Side-chain changes in a nanobody against a LexA DNA-binding domain-containing protein

The target, a LexA repressor DNA-binding domain-containing protein from Pseudomonadota (possibly one domain of it): MSGTLMMSQKQIAIIRAIMRGNAEGDFVDLDELLKLLPYTTTKQSLQFSIRALIKHGLIEKRPREVRRGRARRVLAPTLLAYRLMGEGIPGT

The starting binder, a 115-residue nanobody: QVQLQESGGGLVQAGGSLRLSCAASGSVSRFSIMTWYRQAPGKQREWVATMYNDGTKDYASSVEGRFTLSRDNAKNTVYLQMNSLKPEDTAVYYCNLRDARGQYWGQGTQVTVSS

The predicted pose of the binder on its target:
Amino acid sequence: MSGTLMMSQKQIAIIRAIMRGNAEGDFVDLDELLKLLPYTTTKQSLQFSIRALIKHGLIEKRPREVRRGRARRVLAPTLLAYRLMGEGIPGT
Amino acid sequence: QVQLQESGGGLVQAGGSLRLSCAASGSVSRFSIMTWYRQAPGKQREWVATMYNDGTKDYASSVEGRFTLSRDNAKNTVYLQMNSLKPEDTAVYYCNLRDARGQYWGQGTQVTVSS
Repeated sequence: MSGTLMMSQKQIAIIRAIMRGNAEGDFVDLDELLKLLPYTTTKQSLQFSIRALIKHGLIEKRPREVRRGRARRVLAPTLLAYRLMGEGIPGT
Repeated sequence: QVQLQESGGGLVQAGGSLRLSCAASGSVSRFSIMTWYRQAPGKQREWVATMYNDGTKDYASSVEGRFTLSRDNAKNTVYLQMNSLKPEDTAVYYCNLRDARGQYWGQGTQVTVSS
């Protein structure tokens, strides 16, 4: 039992997909992320999940980039996400 | 401050095997993830496999069952064992390391699979 953040399997999958990035090795936009997930979902549901992950400090927005002819919001993992997904947070 | 060196590429007949290595040196974070990409001439770079920082492994469908990731943490090295190679696997294979600070690329190693 931990007093720290607990993540669902879908949240873990979202963070892993963002950590992996797109085929060019860049961080993903929302449309790319939707295609990378190992489960079926809607763009609306995914946006809700992303908002929660941002609120918990695991995902952050990056400046928009032109992709496929339009400006797209780019998503990146935070330092906390890398630590939690690796081995959890060790003592300070 | 991280440098990556791929090795283990070469010429092999279809059906053969090769083991690629990606050795990381410098300030390597234990929370980093390692990804193999490949690029054939005239084609876009494509994702091959990722070793996540908790040891979880993921593979592209085109290589799953044939390619296997493994890791030697003492050497900061990730291996890609490539079995049942096909001419379609011919490409330059690149290693990528990513952590919270950014990402690093190796120079690539050529894999050529002849029929």

The site combined target helix residues, including R16, M19, R20 and Y82, with a loop running from G21 to F27. The binder's three CDR loops and part of its framework faced it. Numbering is sequential along each chain, not by an antibody scheme. All structures and binding outcomes here came from computational prediction, and none was measured.

1. The first mutant carried D99->F in CDR3, where the aspartate only grazed target Y82. Predicted binding worsened sharply, and the starting sequence remained the working design. No reliable bound arrangement emerged, suggesting that this position tolerated a bulky hydrophobic group poorly despite its minimal contact.

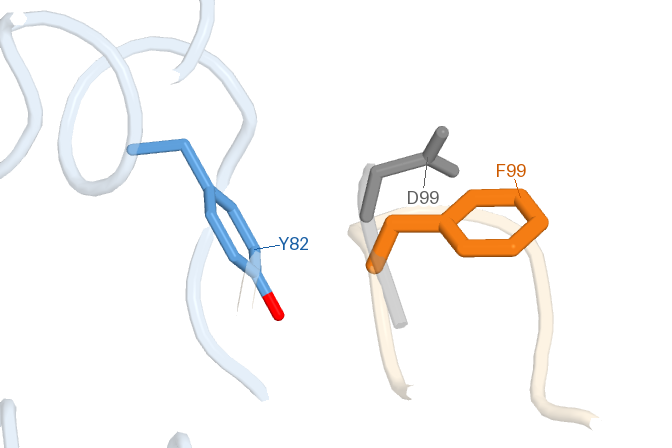
D99->F beside target Y82, with the old side chain gray, the new one orange and target residues blue. These views use one predicted model apiece and draw its polar contacts as dashes; the description keeps to bonds found in a majority of the models.

2. Y52->K and D58->Q changed two CDR2 residues: the tyrosine lay against target R16 and hydrogen-bonded to its backbone, while the aspartate formed a salt bridge with target R20. Modelled binding came out about equal to that of the working design, which was retained. The binder docked differently, with K52 pairing with target D26 and E65 near the like-charged R67, and Q58 meeting target P63 and E65. The tie therefore said little about the original site.

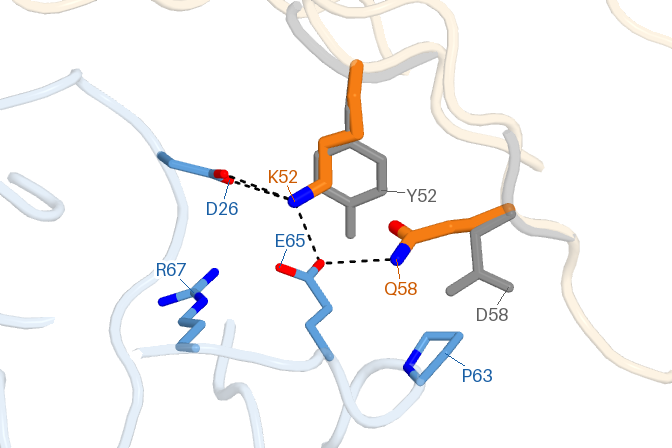
Y52->K and D58->Q with target D26, P63, E65 and R67, the old binder overlaid on the new pose.

3. N53->P replaced a CDR2 asparagine that hydrogen-bonded to the backbone of target Y82 and touched target G86. When it was introduced, predicted binding improved, and the change was kept. P53 rested on target M19 and binder I33 gained contact with target Y82, although binder D58 lost its salt bridge. Proline probably suited the nonpolar methionine and may have stiffened the loop.

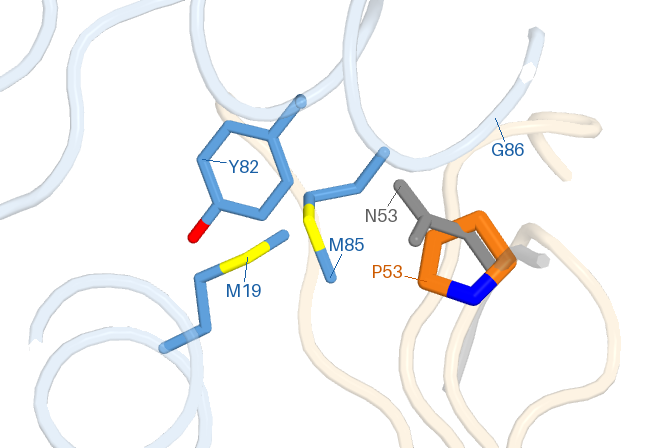
N53->P with target M19, Y82, M85 and G86.

4. F31->D in CDR1 and A100->E in CDR3 replaced residues that lay against target Y82, R83 and G86, and target L79 and Y82, respectively. This mutant was predicted to bind far less tightly than the working design. It could not be placed with confidence, plausibly because burying carboxylates around target Y82 was costly, though neither change was tested alone.

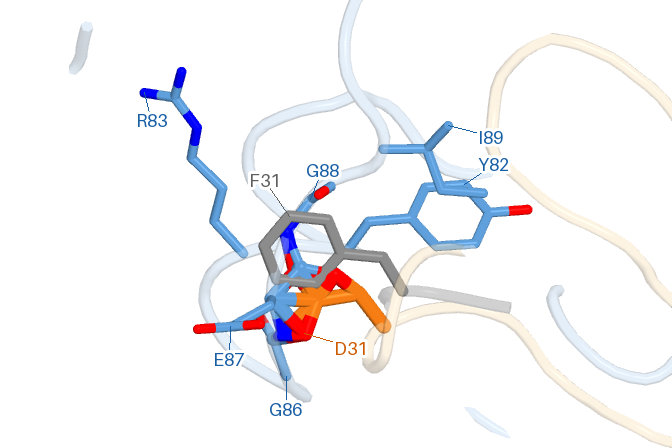
F31->D with target Y82, R83, G86 and E87.

5. D99->L and Q103->R altered CDR3, where D99 now made a backbone hydrogen bond to target Y82 and Q103 touched target G25 and bonded to its backbone. The pair was computed to be detrimental to binding. R103 kept that bond and added a salt bridge to target D26, but L99 scarcely reached target Y82. A hydrophobic residue at 99 may have cost more than the new charge pair returned.

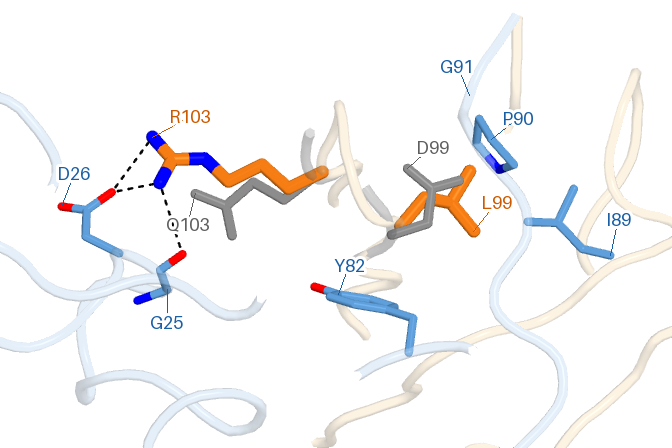
Q103->R and D99->L with target G25, D26 and Y82.

6. T56->E and R98->Y replaced a CDR2 threonine that touched and hydrogen-bonded to target R16, and a CDR3 arginine that lay on target F27 and bonded to the target G25 backbone. Predicted binding with these changes fell steeply. No dependable complex formed in the model. Tyrosine probably could not reproduce arginine's reach to the backbone, but the glutamate may also have contributed.

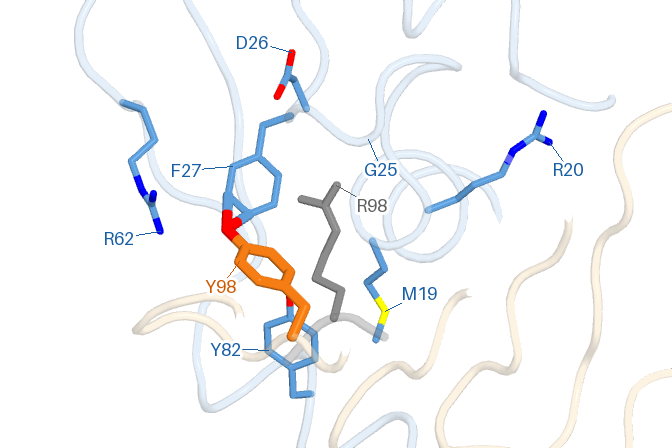
R98->Y with target M19, G25, D26 and F27.

7. I33->M and D54->M came next. In CDR1, I33 contacted target M19 and Y82; in CDR2, D54 formed a salt bridge with target R16 and met target M85 through packing and a backbone hydrogen bond. Modelled binding came out much weaker than for the working design. The docking was uncertain, leaving the loss of the charge pair as one plausible cause.

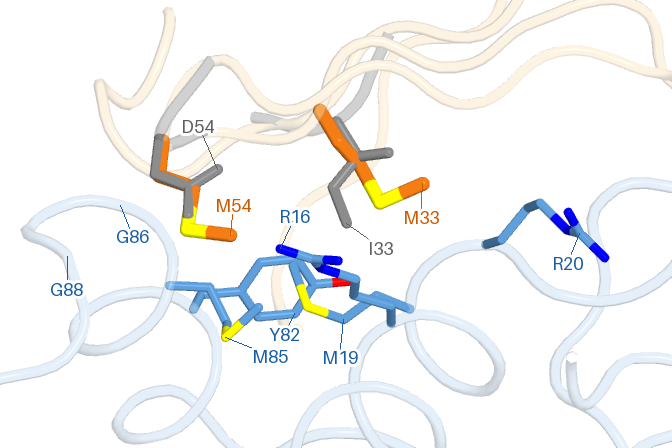
D54->M and I33->M with target R16, M19, Y82 and M85.

8. R98->G and A100->V removed the arginine at target G25 and F27 and enlarged the alanine at target L79 and Y82. When both were introduced, predicted binding declined. V100 kept alanine's partners, whereas G98 only brushed target Y82. Binder I33 also lost target Y82, and binder Y52 lost its hydrogen bond. Removing the arginine likely loosened the grip on the target loop.

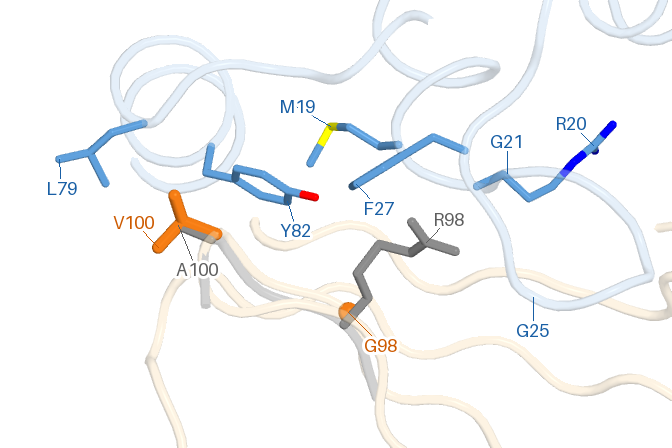
R98->G and A100->V with target G25, F27, L79 and Y82.

9. I33->W and P53->S changed two residues resting on target M19, with I33 also touching target Y82. The mutant was expected to bind much less tightly than the working design. It had no trustworthy placement; tryptophan may have crowded the interface, while serine gave up proline's nonpolar ring.

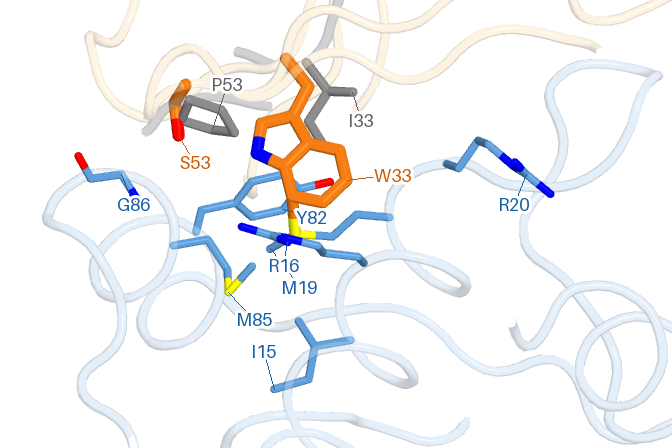
I33->W and P53->S with target R16, M19, Y82 and M85.

10. I33->V and D99->S trimmed the isoleucine against target M19 and Y82 and the aspartate whose backbone bonded to target Y82. The pair was predicted to benefit binding and joined the working design. V33 kept both partners and S99 hardly touched target Y82, while binder Y52 lost its hydrogen bond and binder Q103 its packing on target G25. These contacts did not explain the gain.

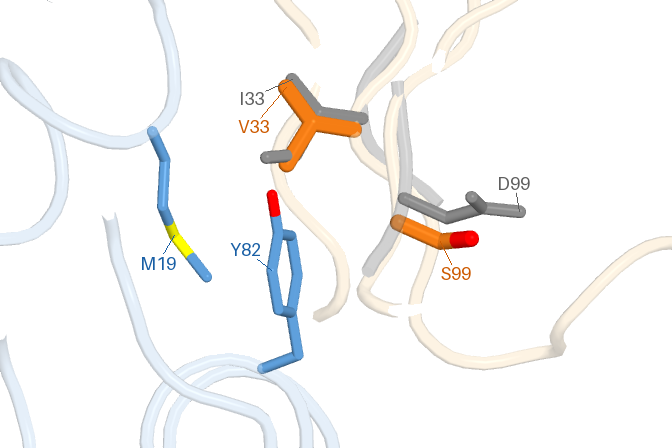
I33->V and D99->S with target M19 and Y82.

11. Y52->E and D54->I replaced the ring lying on target R16 and M19 and the aspartate engaging target R16 and M85. Computed binding with this pair worsened greatly. No convincing complex appeared, suggesting that an acid at 52 could not stand in for both the ring and the acid at 54.

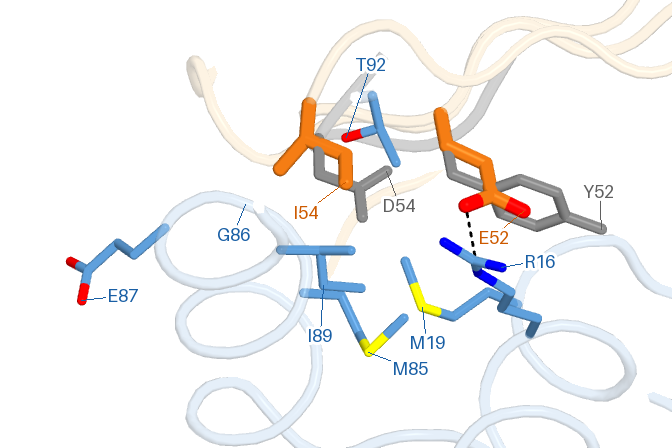
D54->I and Y52->E with target R16, M19 and M85.

12. P53->L and T56->E changed the proline against target M19 and M85 and the threonine bonded to target R16. Predicted binding came out far weaker. L53 reached more target residues, adding Y82 and G86, but E56 touched target R16 without a hydrogen bond. Binder V33 and T50 lost packing, and binder D54 lost its backbone bond to target M85. The larger side chains may have displaced their neighbours.

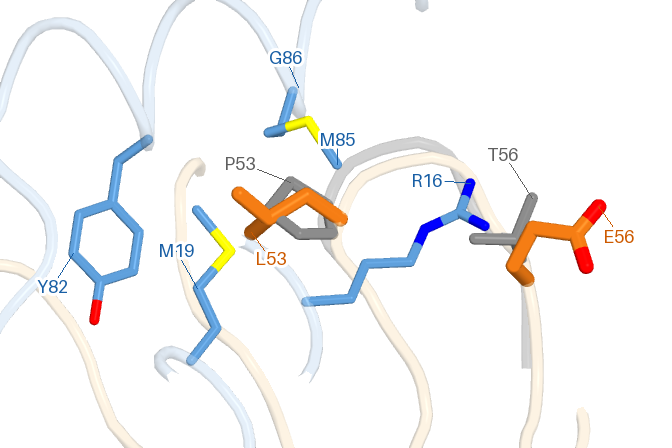
P53->L and T56->E with target R16, M19, Y82, M85 and G86.

13. F31->R replaced the ring spread across target Y82, R83, G86 and E87. When it entered the working design, modelled binding declined severely, and the binder could not be reliably positioned. Arginine probably lost the ring's fit and may have been repelled by target R83, despite the nearby target E87.

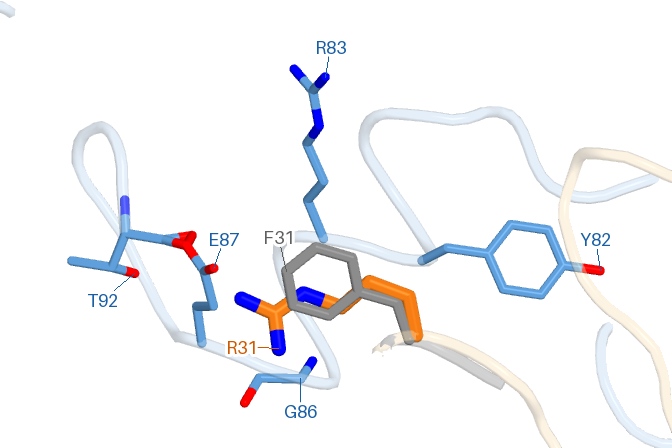
F31->R overlaid on the earlier design's pose, with target Y82, R83, G86 and E87.

14. Y52->F and K57->P changed the tyrosine on target R16 and M19 and a CDR2 lysine with no consistent target contact. This mutant was predicted to bind more tightly and became the working design. F52 added contact with target R20, P57 made no lasting contact, and two framework contacts with the target loop disappeared. Better ring packing or a stiffer CDR2 could have been responsible.

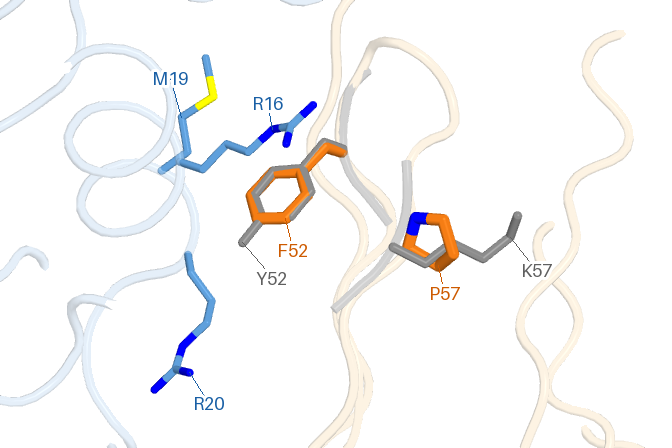
Y52->F and K57->P with target R16, M19 and R20.

15. F31->H and S99->I replaced the phenylalanine on target Y82, R83, G86 and E87 and the serine grazing target Y82. In the prediction, they were detrimental to binding. H31 no longer reached target E87, and I99 gained nothing. Binder R30 lost its salt bridge to target E87, and binder R98 its bond to the target M19 backbone. Either the more polar ring or the bulk at 99 may have shifted the loops.

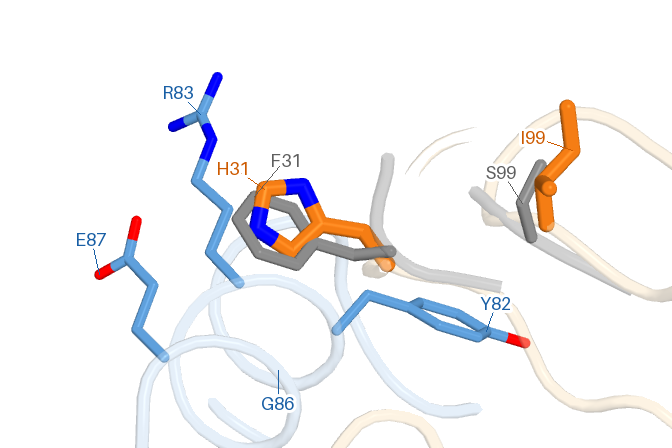
F31->H and S99->I with target Y82, R83, G86 and E87.

16. F52->V and R98->G shortened the residues contacting target R16, M19 and R20, and target M19, G25 and F27, respectively. Predicted binding with both dropped drastically. No credible docking remained, probably because two broad contacts were removed at once.

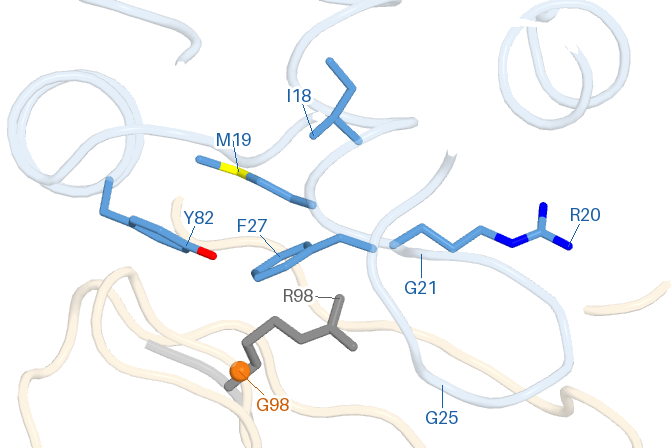
R98->G with target M19, G25, F27 and Y82.

17. P53->V alone replaced the proline on target M19 and M85. Computed binding came out weaker than for the working design. V53 touched target M85 and G86, and both it and binder F52 were out of contact with target M19. Proline's shape therefore seemed to matter beyond its hydrophobicity.

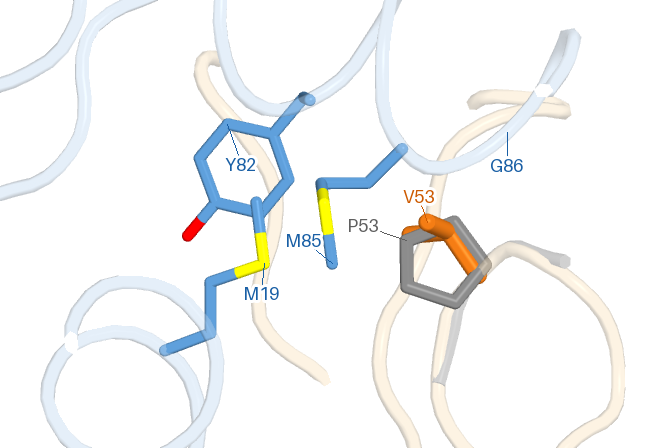
P53->V with target M19, Y82, M85 and G86.

18. D54->Y and T56->D changed the residues that held target R16 by a salt bridge and a hydrogen bond. When they were introduced, predicted binding declined sharply. Y54 only skimmed the target, while D56 made a backbone hydrogen bond to target R16. Binder D58 gained a salt bridge to that arginine, but binder V33, F52 and P53 each lost a packing partner. Relocating the charge pair apparently did not preserve the fit.

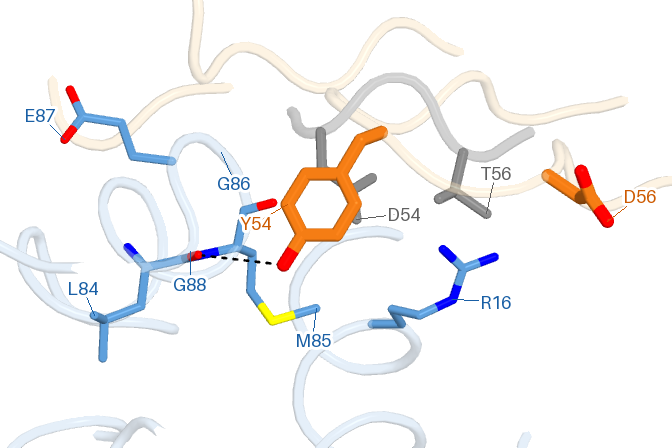
D54->Y and T56->D with target R16, M85, G86 and G88.

The best design was mutant 14, carrying I33->V, Y52->F, N53->P, K57->P and D99->S, and it was predicted to bind far better than the start, with a confidently modelled interface.

Its sequence: QVQLQESGGGLVQAGGSLRLSCAASGSVSRFSVMTWYRQAPGKQREWVATMFPDGTPDYASSVEGRFTLSRDNAKNTVYLQMNSLKPEDTAVYYCNLRSARGQYWGQGTQVTVSS

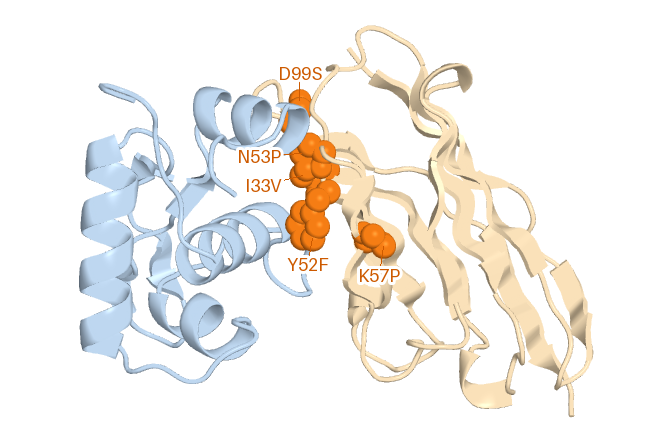
The final complex, with the target pale blue, the binder pale orange and side chains that differ from the start as orange spheres.

The predictions favored a closely fitted nonpolar surface over target M19 and Y82: phenyl rings at binder 31 and 52, and compact residues at V33, P53 and A100. Proline at 53 was the only gain traced to a single change; the others came in pairs. Around that surface, they favored binder D54 and T56 holding target R16, and binder R98 bonding to the backbone of target M19 and G25 while lying on target F27. Binder R30 paired with target E87, and binder Q103 and the framework lined the target loop.

The predictions disfavored charge at binder 31, large hydrophobic residues in place of a small polar one at 99, and valine for proline at 53. Larger residues at 33, acids at 56, and replacement of D54 or R98 also accompanied weaker predicted binding, although each was seen only alongside another change. An added contact or salt bridge was not enough when the surrounding packing was lost.